# Antibody Fv contacts on an MBT domain-containing protein

The surface covered by the binder consisted mostly of loops, with a short helical stretch and nearby strands, and it mixed acidic side chains with aromatic rings and a methionine. It belonged to MBT domain-containing protein 1-like from Clupeocephala, of which the sequence below may be a single domain. Everything said here about structures and binding comes from computational prediction, not from measurement.

Target: YSNLPFRWFEYLKESKSLAAPVNLFNKEVPNHRFCPGMKLEAVDLMEPRLVCVATVTRIVHRLLRIHFDGWEDEYDQWVDCESPDLYPVGWCQLTGYQLQPPAVTAGSRELQSASKQRKKSQQYKGQKK

Starting Fv: VH: QVQLKQSDAELVKPGASVKISCKASGYIFTRVFIHWVKQKPEQGLDWIGYINPFDGEIKYNEKFKDKVTLTADKSSSTASMHLNSLTSEDSAVYFCKRSYKGKHYWGQGTTLTVSS VL: DILMTQSHKFMSTSVGDRVSITCKASQDVKHYRAWYQQKPGRSPKVLIYSGSNRYTGVPDRFTGSGSGTDFTLTISNVQSEDLTDYFCQQSKSSPKTFGVGTKLELK

Here is the predicted structure of the unmutated complex.
Amino acid sequence: YSNLPFRWFEYLKESKSLAAPVNLFNKEVPNHRFCPGMKLEAVDLMEPRLVCVATVTRIVHRLLRIHFDGWEDEYDQWVDCESPDLYPVGWCQLTGYQLQPPAVTAGSRELQSASKQRKKSQQYKGQKK
Amino acid sequence: QVQLKQSDAELVKPGASVKISCKASGYIFTRVFIHWVKQKPEQGLDWIGYINPFDGEIKYNEKFKDKVTLTADKSSSTASMHLNSLTSEDSAVYFCKRSYKGKHYWGQGTTLTVSS
Amino acid sequence: DILMTQSHKFMSTSVGDRVSITCKASQDVKHYRAWYQQKPGRSPKVLIYSGSNRYTGVPDRFTGSGSGTDFTLTISNVQSEDLTDYFCQQSKSSPKTFGVGTKLELK
Repeated sequence: YSNLPFRWFEYLKESKSLAAPVNLFNKEVPNHRFCPGMKLEAVDLMEPRLVCVATVTRIVHRLLRIHFDGWEDEYDQWVDCESPDLYPVGWCQLTGYQLQPPAVTAGSRELQSASKQRKKSQQYKGQKK
Repeated sequence: QVQLKQSDAELVKPGASVKISCKASGYIFTRVFIHWVKQKPEQGLDWIGYINPFDGEIKYNEKFKDKVTLTADKSSSTASMHLNSLTSEDSAVYFCKRSYKGKHYWGQGTTLTVSS
Repeated sequence: DILMTQSHKFMSTSVGDRVSITCKASQDVKHYRAWYQQKPGRSPKVLIYSGSNRYTGVPDRFTGSGSGTDFTLTISNVQSEDLTDYFCQQSKSSPKTFGVGTKLELK
């Protein structure tokens, strides 16, 4: 392709296409108050039934880099600041949804999960697995 | 089912270049990094680097930085590794892999033989 | 770079035995560590990830233990199919690094 910078006007004209009207979008950069280091509960988009302990690690305009605590950074995911897949700390406890704890040292994670399942409800035991 | 299918074995002459491909299927290609690993006969594994197929972010192991170029093509769900200025030290099996929170998948490997 | 040292390149054992393969990291890698098995002509397969978590379908005779600097893969009741190569790996920092491997052989 050309060395020239991409220009929307020329592309729309060449492709005989219309831009979607601005008023269809509610994607202005809001005055969101997310900051790096803030904790939240986030849906794992690779396994979307799981809600995990997470940290905001980077912010680019509306986009948040969500880090899953205790996991490698390569599993981070970028989401919109108004994504329905983000929840405040305590949401899982309030709603009775199971929260996936941070990945931790050898043995600790499994003991934590088993203790939580046993303590919270014996009737959930088969559903976790 | 998650699968990484690598291109066939290559026999090339010193000084040439080669591209090894890794076609992904069974998951959303752009959501998981692709790593590349080198294994010489009777030697351990060397991590080459990764590419994020979403935005093209790359990290190289410093020892491969001038040898290797990583790319990803979203439309074909294919990650590729380009090796330049081949020498006999580049003869190895090369693997692509992806890992996600204890779900680990490796390609079958591509044998590269550099011979005059 | 974090150096991963497997002190034994070769270990001899018998079917039914218990064997422990060790790995030392030059820095504390916490739980960002894994064990891989590789059979001849095959790609590596993960056995243990995140310190001690057994990968799906891995027999419970495989156990990961230890710390972020000294850790162990233990194989209880060794089977003939276990007589192959094993690698430790750290994923805490770049570059990701592997041990040179330990080959488990029949005594």

Residues are numbered sequentially along each chain, not by an antibody convention. Binder residues are marked heavy-chain or light-chain. Each mutant was compared with the parent, the best design at that point.

## CDR-H3 and the light-chain edge

The first mutant combined heavy-chain S99->R and Y100->N with light-chain H31->N. In CDR-H3, heavy-chain S99 had grazed target E74 and Y75, while heavy-chain Y100 had hydrogen-bonded to target D44 and rested against D44, M46 and Y75. Light-chain H31, in CDR-L1, had bonded to the target backbone at G70 and A103 and lain along V104 and T105. The mutant came out far behind in the prediction. It could not be placed reliably on the target, so its contacts were unknown. Losing well-engaged rings was a plausible cause, but no single swap could be blamed.

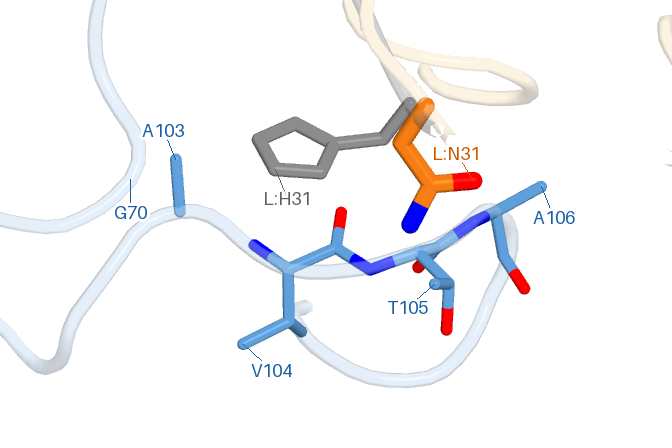
Light-chain H31->N near target G70 and A103 to A106, with the mutant laid onto the parent's pose and the old side chain gray, the new one orange and target residues blue. Dashes in these pictures mark polar contacts in a single prediction; only those that persist from model to model count as bonds in the text.

Heavy-chain G102->M added a side chain where CDR-H3 had only brushed target W71. The prediction was essentially unchanged, and the parent was kept. The methionine lay against W71, but the pose shifted, costing light-chain H31 its bond to target A103 and light-chain Y32 its contact with target G70. Gain and loss may have cancelled.

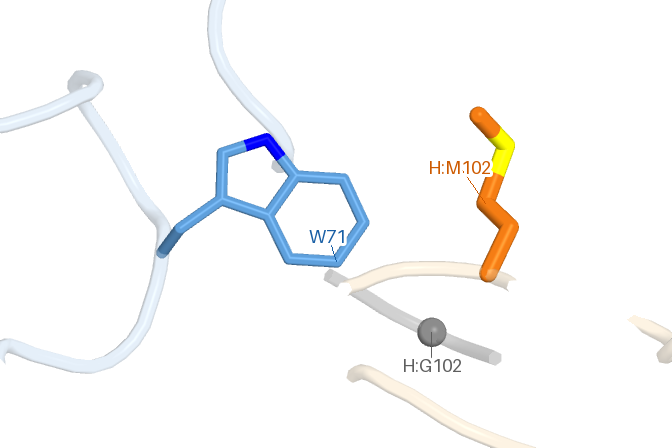
Heavy-chain G102->M beside target W71.

Light-chain S52->F replaced a CDR-L2 serine that had touched target A106. This mutant finished level with the parent and was set aside. The ring reached target T105 as well as A106, suggesting that extra contact at this edge was worth little.

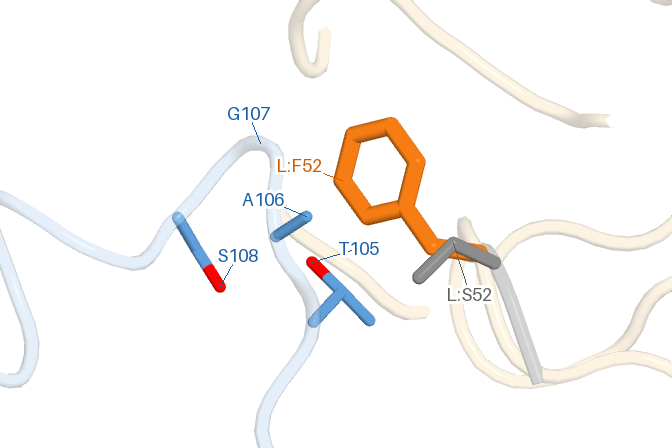
Light-chain S52->F with target T105 to S108.

Heavy-chain Y100->H changed only the tyrosine that had bonded to target D44 and contacted M46 and Y75. It came out far ahead in the prediction and became the parent. Histidine kept the bond to D44 and the packing with D44 and M46, but gave up Y75. Elsewhere, heavy-chain R31, Y50 and F54 gained contact with target L45, E74 and W78, respectively. The smaller ring, still able to donate a hydrogen bond to a carboxylate, may have let the rest of the heavy chain settle closer.

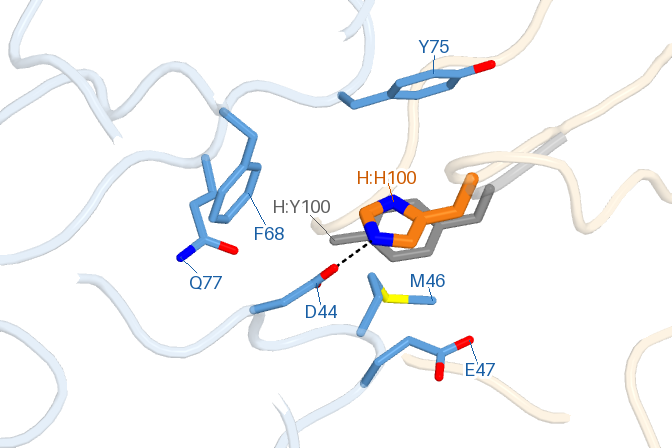
Heavy-chain Y100->H among target D44, M46, E47, F68, Y75 and Q77.

## Around the target stretch from G70 to W78

In CDR-H2, heavy-chain Y50->R replaced a ring that had leaned on target E74. The swap was expected to hurt and was dropped. Despite its complementary charge, arginine found no stable partner. The pose moved, and although CDR-H3 gained contact with target Y75, heavy-chain H35 lost target E74, while heavy-chain F54 and D55 lost their respective packing and hydrogen bond with target W78. The tyrosine probably helped hold this side of the interface in place.

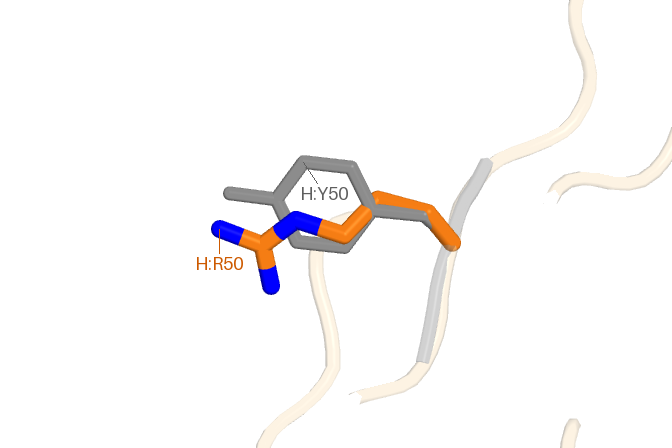
Heavy-chain Y50->R, with the parent laid onto the new pose and no target residue near enough to draw.

The next mutant carried light-chain Y32->W, R54->Y and Y55->V. Light-chain Y32, in CDR-L1, had lain across target G70, W71 and E72, whereas the two CDR-L2 residues had made no lasting contact. The prediction put this mutant ahead, and all three swaps passed into the new parent. In a shifted pose, tryptophan stayed against G70 and E72, left W71, and hydrogen-bonded to the G70 backbone. The other new residues remained off the target. An indole NH suits a backbone carbonyl, which offered a plausible explanation, although the tryptophan swap was not tested alone.

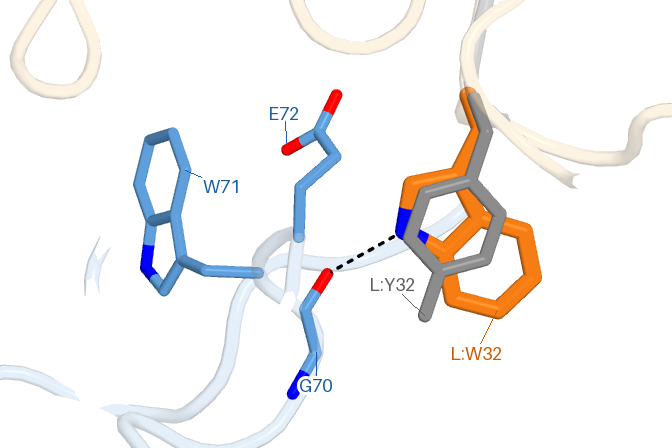
Light-chain Y32->W with target G70, W71 and E72.

Heavy-chain F54->Y was then combined with two reversions, heavy-chain H100->Y and light-chain Y54->R. The phenylalanine had contacted target W78, the histidine had engaged target D44 and M46, and the light-chain tyrosine had lacked a regular partner. The combination fell far behind in the prediction. Heavy-chain Y54 still met W78, and heavy-chain Y100 kept the histidine's contacts while regaining target Y75. The pose shifted, and the backbone of heavy-chain K101 bonded to Y75. The result fitted the earlier preference for histidine, though the hydroxyl added at heavy-chain position 54 could also have contributed.

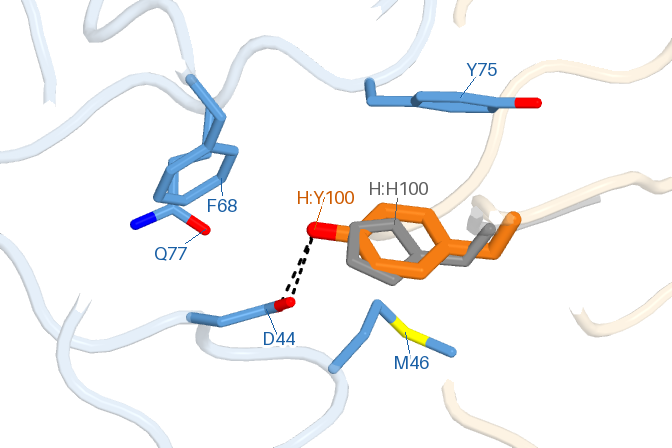
Heavy-chain H100->Y among target D44, M46, F68, Y75 and Q77.

Heavy-chain H35->F altered a CDR-H1 residue that sat against target E74. This swap was expected to hurt. Phenylalanine still touched E74, so the contacts alone did not explain the loss. A polar ring may simply be a better neighbor for a carboxylate.

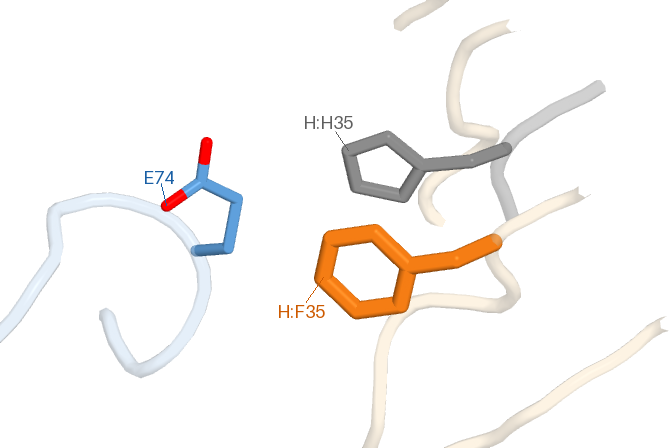
Heavy-chain H35->F beside target E74.

Heavy-chain F54->R exchanged the CDR-H2 ring resting on target W78 for a flexible, charged side chain. In the prediction, the mutant trailed the parent by a wide margin. Arginine made no persistent contact, and in the altered pose heavy-chain Y50 left target E74 and heavy-chain D55 lost its bond to W78, although the heavy-chain K101 backbone again bonded to target Y75. Aromatic packing against the tryptophan seemed to anchor CDR-H2.

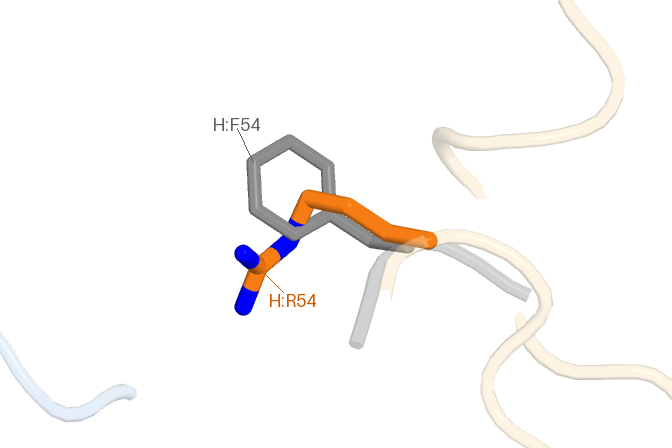
Heavy-chain F54->R, with the parent laid onto the new pose and no target residue within drawing range.

## CDR-L2 and the base of CDR-H3

Light-chain Y54->R, now made alone, restored the starting residue at a position without stable target contact. It made no appreciable difference to the prediction, and the parent kept tyrosine. Arginine did not engage the target either. This suggested that the earlier mutants involving this position owed their outcomes to their other swaps.

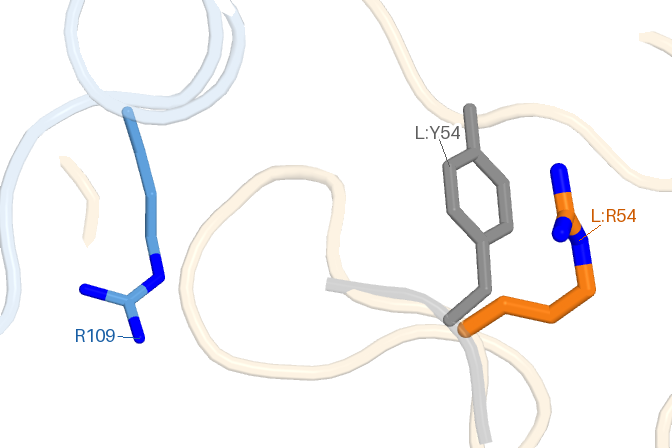
Light-chain Y54->R with target R109.

Heavy-chain S99->I enlarged a residue that had just reached target Y75. Mutant and parent came out about even, so serine stayed. Isoleucine made fuller contact with Y75, but light-chain H31 lost target T105, possibly offsetting any benefit.

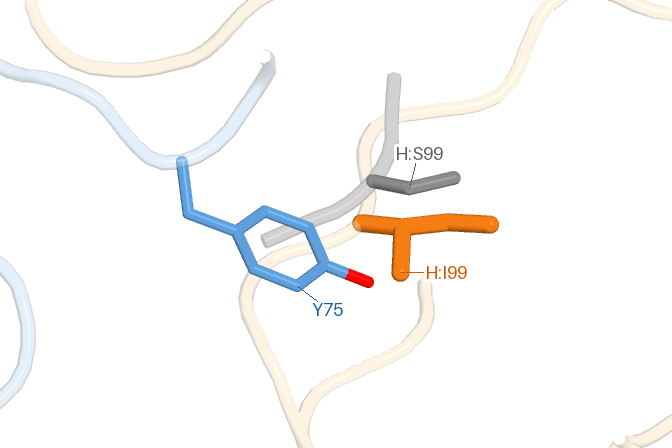
Heavy-chain S99->I beside target Y75.

Heavy-chain F33->Y, Y50->L and S99->R were introduced together. Both rings had lain against target E74, and the serine had skimmed target Y75. Together the swaps were expected to hurt. The new tyrosine hydrogen-bonded to target R65 and the arginine formed salt bridges with target E72 and E74, but leucine hardly reached E74. Lost ring packing, or the cost of stripping water from charged groups, may have outweighed the new polar contacts.

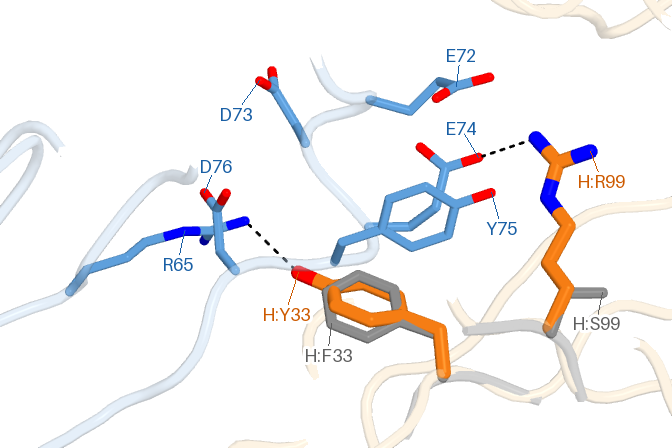
Heavy-chain F33->Y and S99->R near target R65 and E72 to D76, with the parent laid onto the new pose.

## The light-chain rim

Light-chain K30->Y changed a CDR-L1 lysine in glancing contact with target T105. The swap was expected neither to help nor to hurt, and was not retained. Tyrosine had no consistent contact, as might be expected of a peripheral position that contributed little.

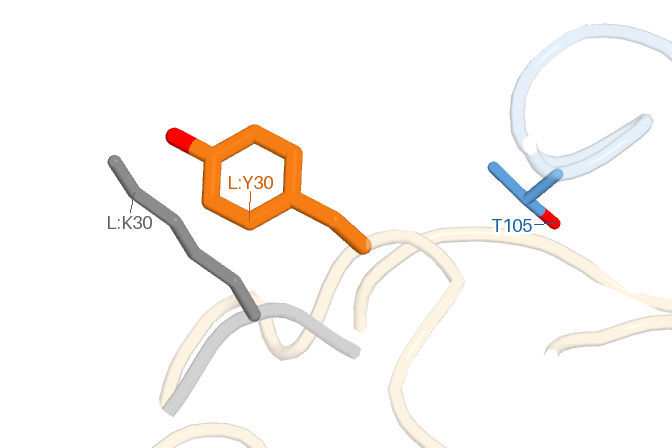
Light-chain K30->Y near target T105.

Another mutant joined heavy-chain S99->A to light-chain S50->D and Y54->D. The heavy-chain serine had lightly touched target Y75, the light-chain serine had sat against target W71, and the tyrosine had been unengaged. The prediction stayed about level, leaving the parent in place. Alanine remained marginal, light-chain D50 only brushed target A106, and light-chain D54 lay near the like-charged target E47. In the shifted pose, light-chain framework residue Y49 gained hydrogen bonds to target E72 and Y75, which may have compensated for the repulsion and lost packing.

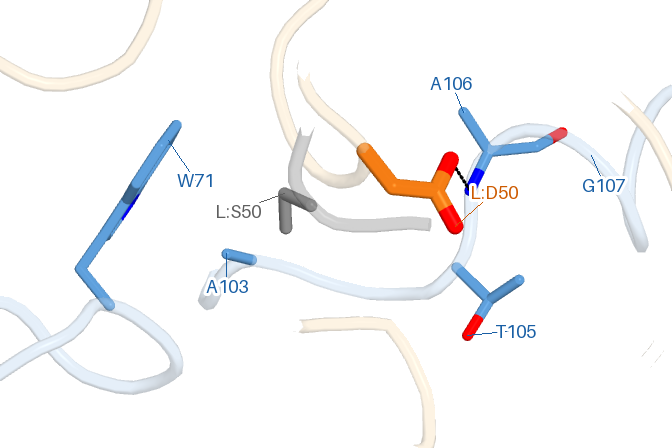
Light-chain S50->D with target W71, A103 and T105 to G107.

## Charge pairs and rings across both chains

Heavy-chain N52->F and K101->R were paired with light-chain K96->L. The asparagine had made faint contact with target W78. Heavy-chain K101 had formed a salt bridge with target D44 while lying against F68, W71 and Y75, and light-chain K96, in CDR-L3, had formed one with target E74. This mutant came out behind in the prediction. Phenylalanine contacted target R65 and W78, and new polar contacts appeared elsewhere. However, arginine kept the D44 bridge without the aromatic packing, leucine lost the E74 bridge, and heavy-chain Y50 also left E74. Either lysine could have mattered, but their effects were not separated.

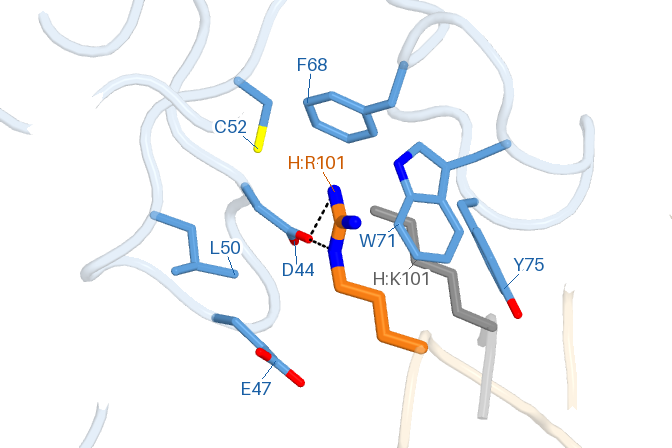
Heavy-chain K101->R among target residues including D44, F68, W71 and Y75.

Heavy-chain F33->N was tested with light-chain H31->S and S50->M. The phenylalanine had flanked target E74, the histidine had bonded to the target G70 backbone and covered A103 to T105, and the serine had met target W71. The swaps were expected to hurt greatly. Asparagine bonded to the E74 backbone and methionine maintained contact with W71, but light-chain S31 retained only a slight touch on target V104. Heavy-chain R31 lost its bond to the target L45 backbone, while the bond from the heavy-chain K101 backbone to target Y75 reappeared. Replacing engaged rings with small polar groups was again a likely cause, though no swap was isolated.

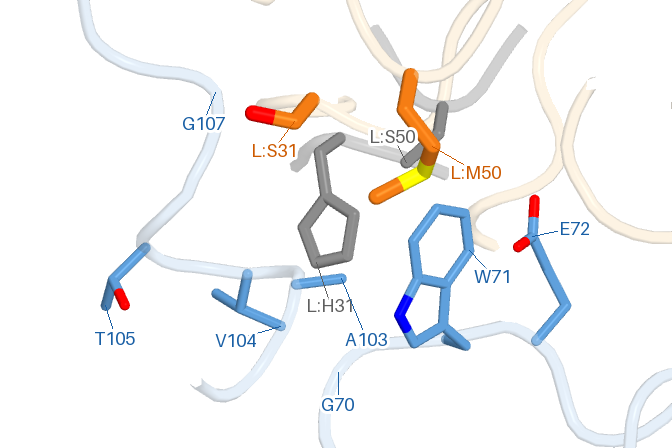
Light-chain H31->S and S50->M near target G70 to E72, A103 to T105 and G107.

## The interface as a whole

The best design carried heavy-chain Y100->H and light-chain Y32->W, R54->Y and Y55->V. It came out far ahead of the starting Fv in the prediction, with a confidently modelled interface.

Final Fv: VH: QVQLKQSDAELVKPGASVKISCKASGYIFTRVFIHWVKQKPEQGLDWIGYINPFDGEIKYNEKFKDKVTLTADKSSSTASMHLNSLTSEDSAVYFCKRSHKGKHYWGQGTTLTVSS VL: DILMTQSHKFMSTSVGDRVSITCKASQDVKHWRAWYQQKPGRSPKVLIYSGSNYVTGVPDRFTGSGSGTDFTLTISNVQSEDLTDYFCQQSKSSPKTFGVGTKLELK

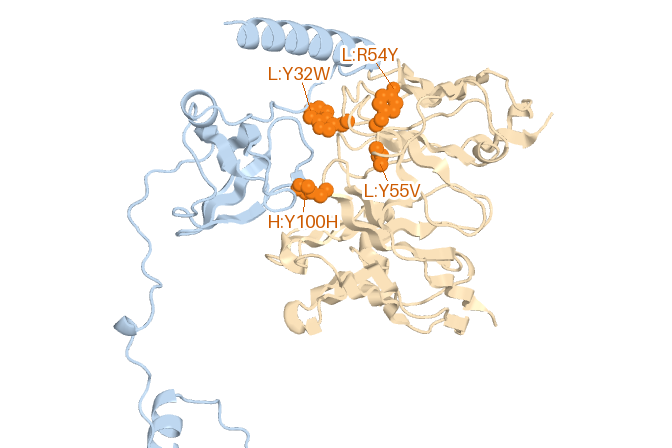
The whole final complex, with the target pale blue, the binder pale orange and side chains that differ from the start shown as orange spheres.

The predictions favored a compact hydrogen-bonding ring at heavy-chain position 100, facing target D44 and M46, where histidine gave the only gain traced to a single swap. They also favored aromatic rings at heavy-chain positions 50 and 54, against target E74 and W78, and histidine over phenylalanine at heavy-chain position 35.

Support for other positions came only from combined swaps. These pointed to heavy-chain F33 beside target E74, and to light-chain H31 and W32 as rings that both packed and bonded to the target G70 backbone. They also supported lysines at heavy-chain position 101 and light-chain position 96, paired with target D44 and E74. The salt bridges from heavy-chain E57 and K103 to target R65 and E47 were present but untested.

The predictions disfavored trading the CDR-H2 rings for arginine, even on this acidic surface, and mutants that replaced engaged rings with small polar residues fared badly. Added bulk at the rim brought no benefit, and the backbone bond from heavy-chain K101 to target Y75 was gained only in mutants that fell behind. Overall, the favored binder kept fitted rings and well-placed lysines engaged across both chains, without sacrificing them for a new local contact.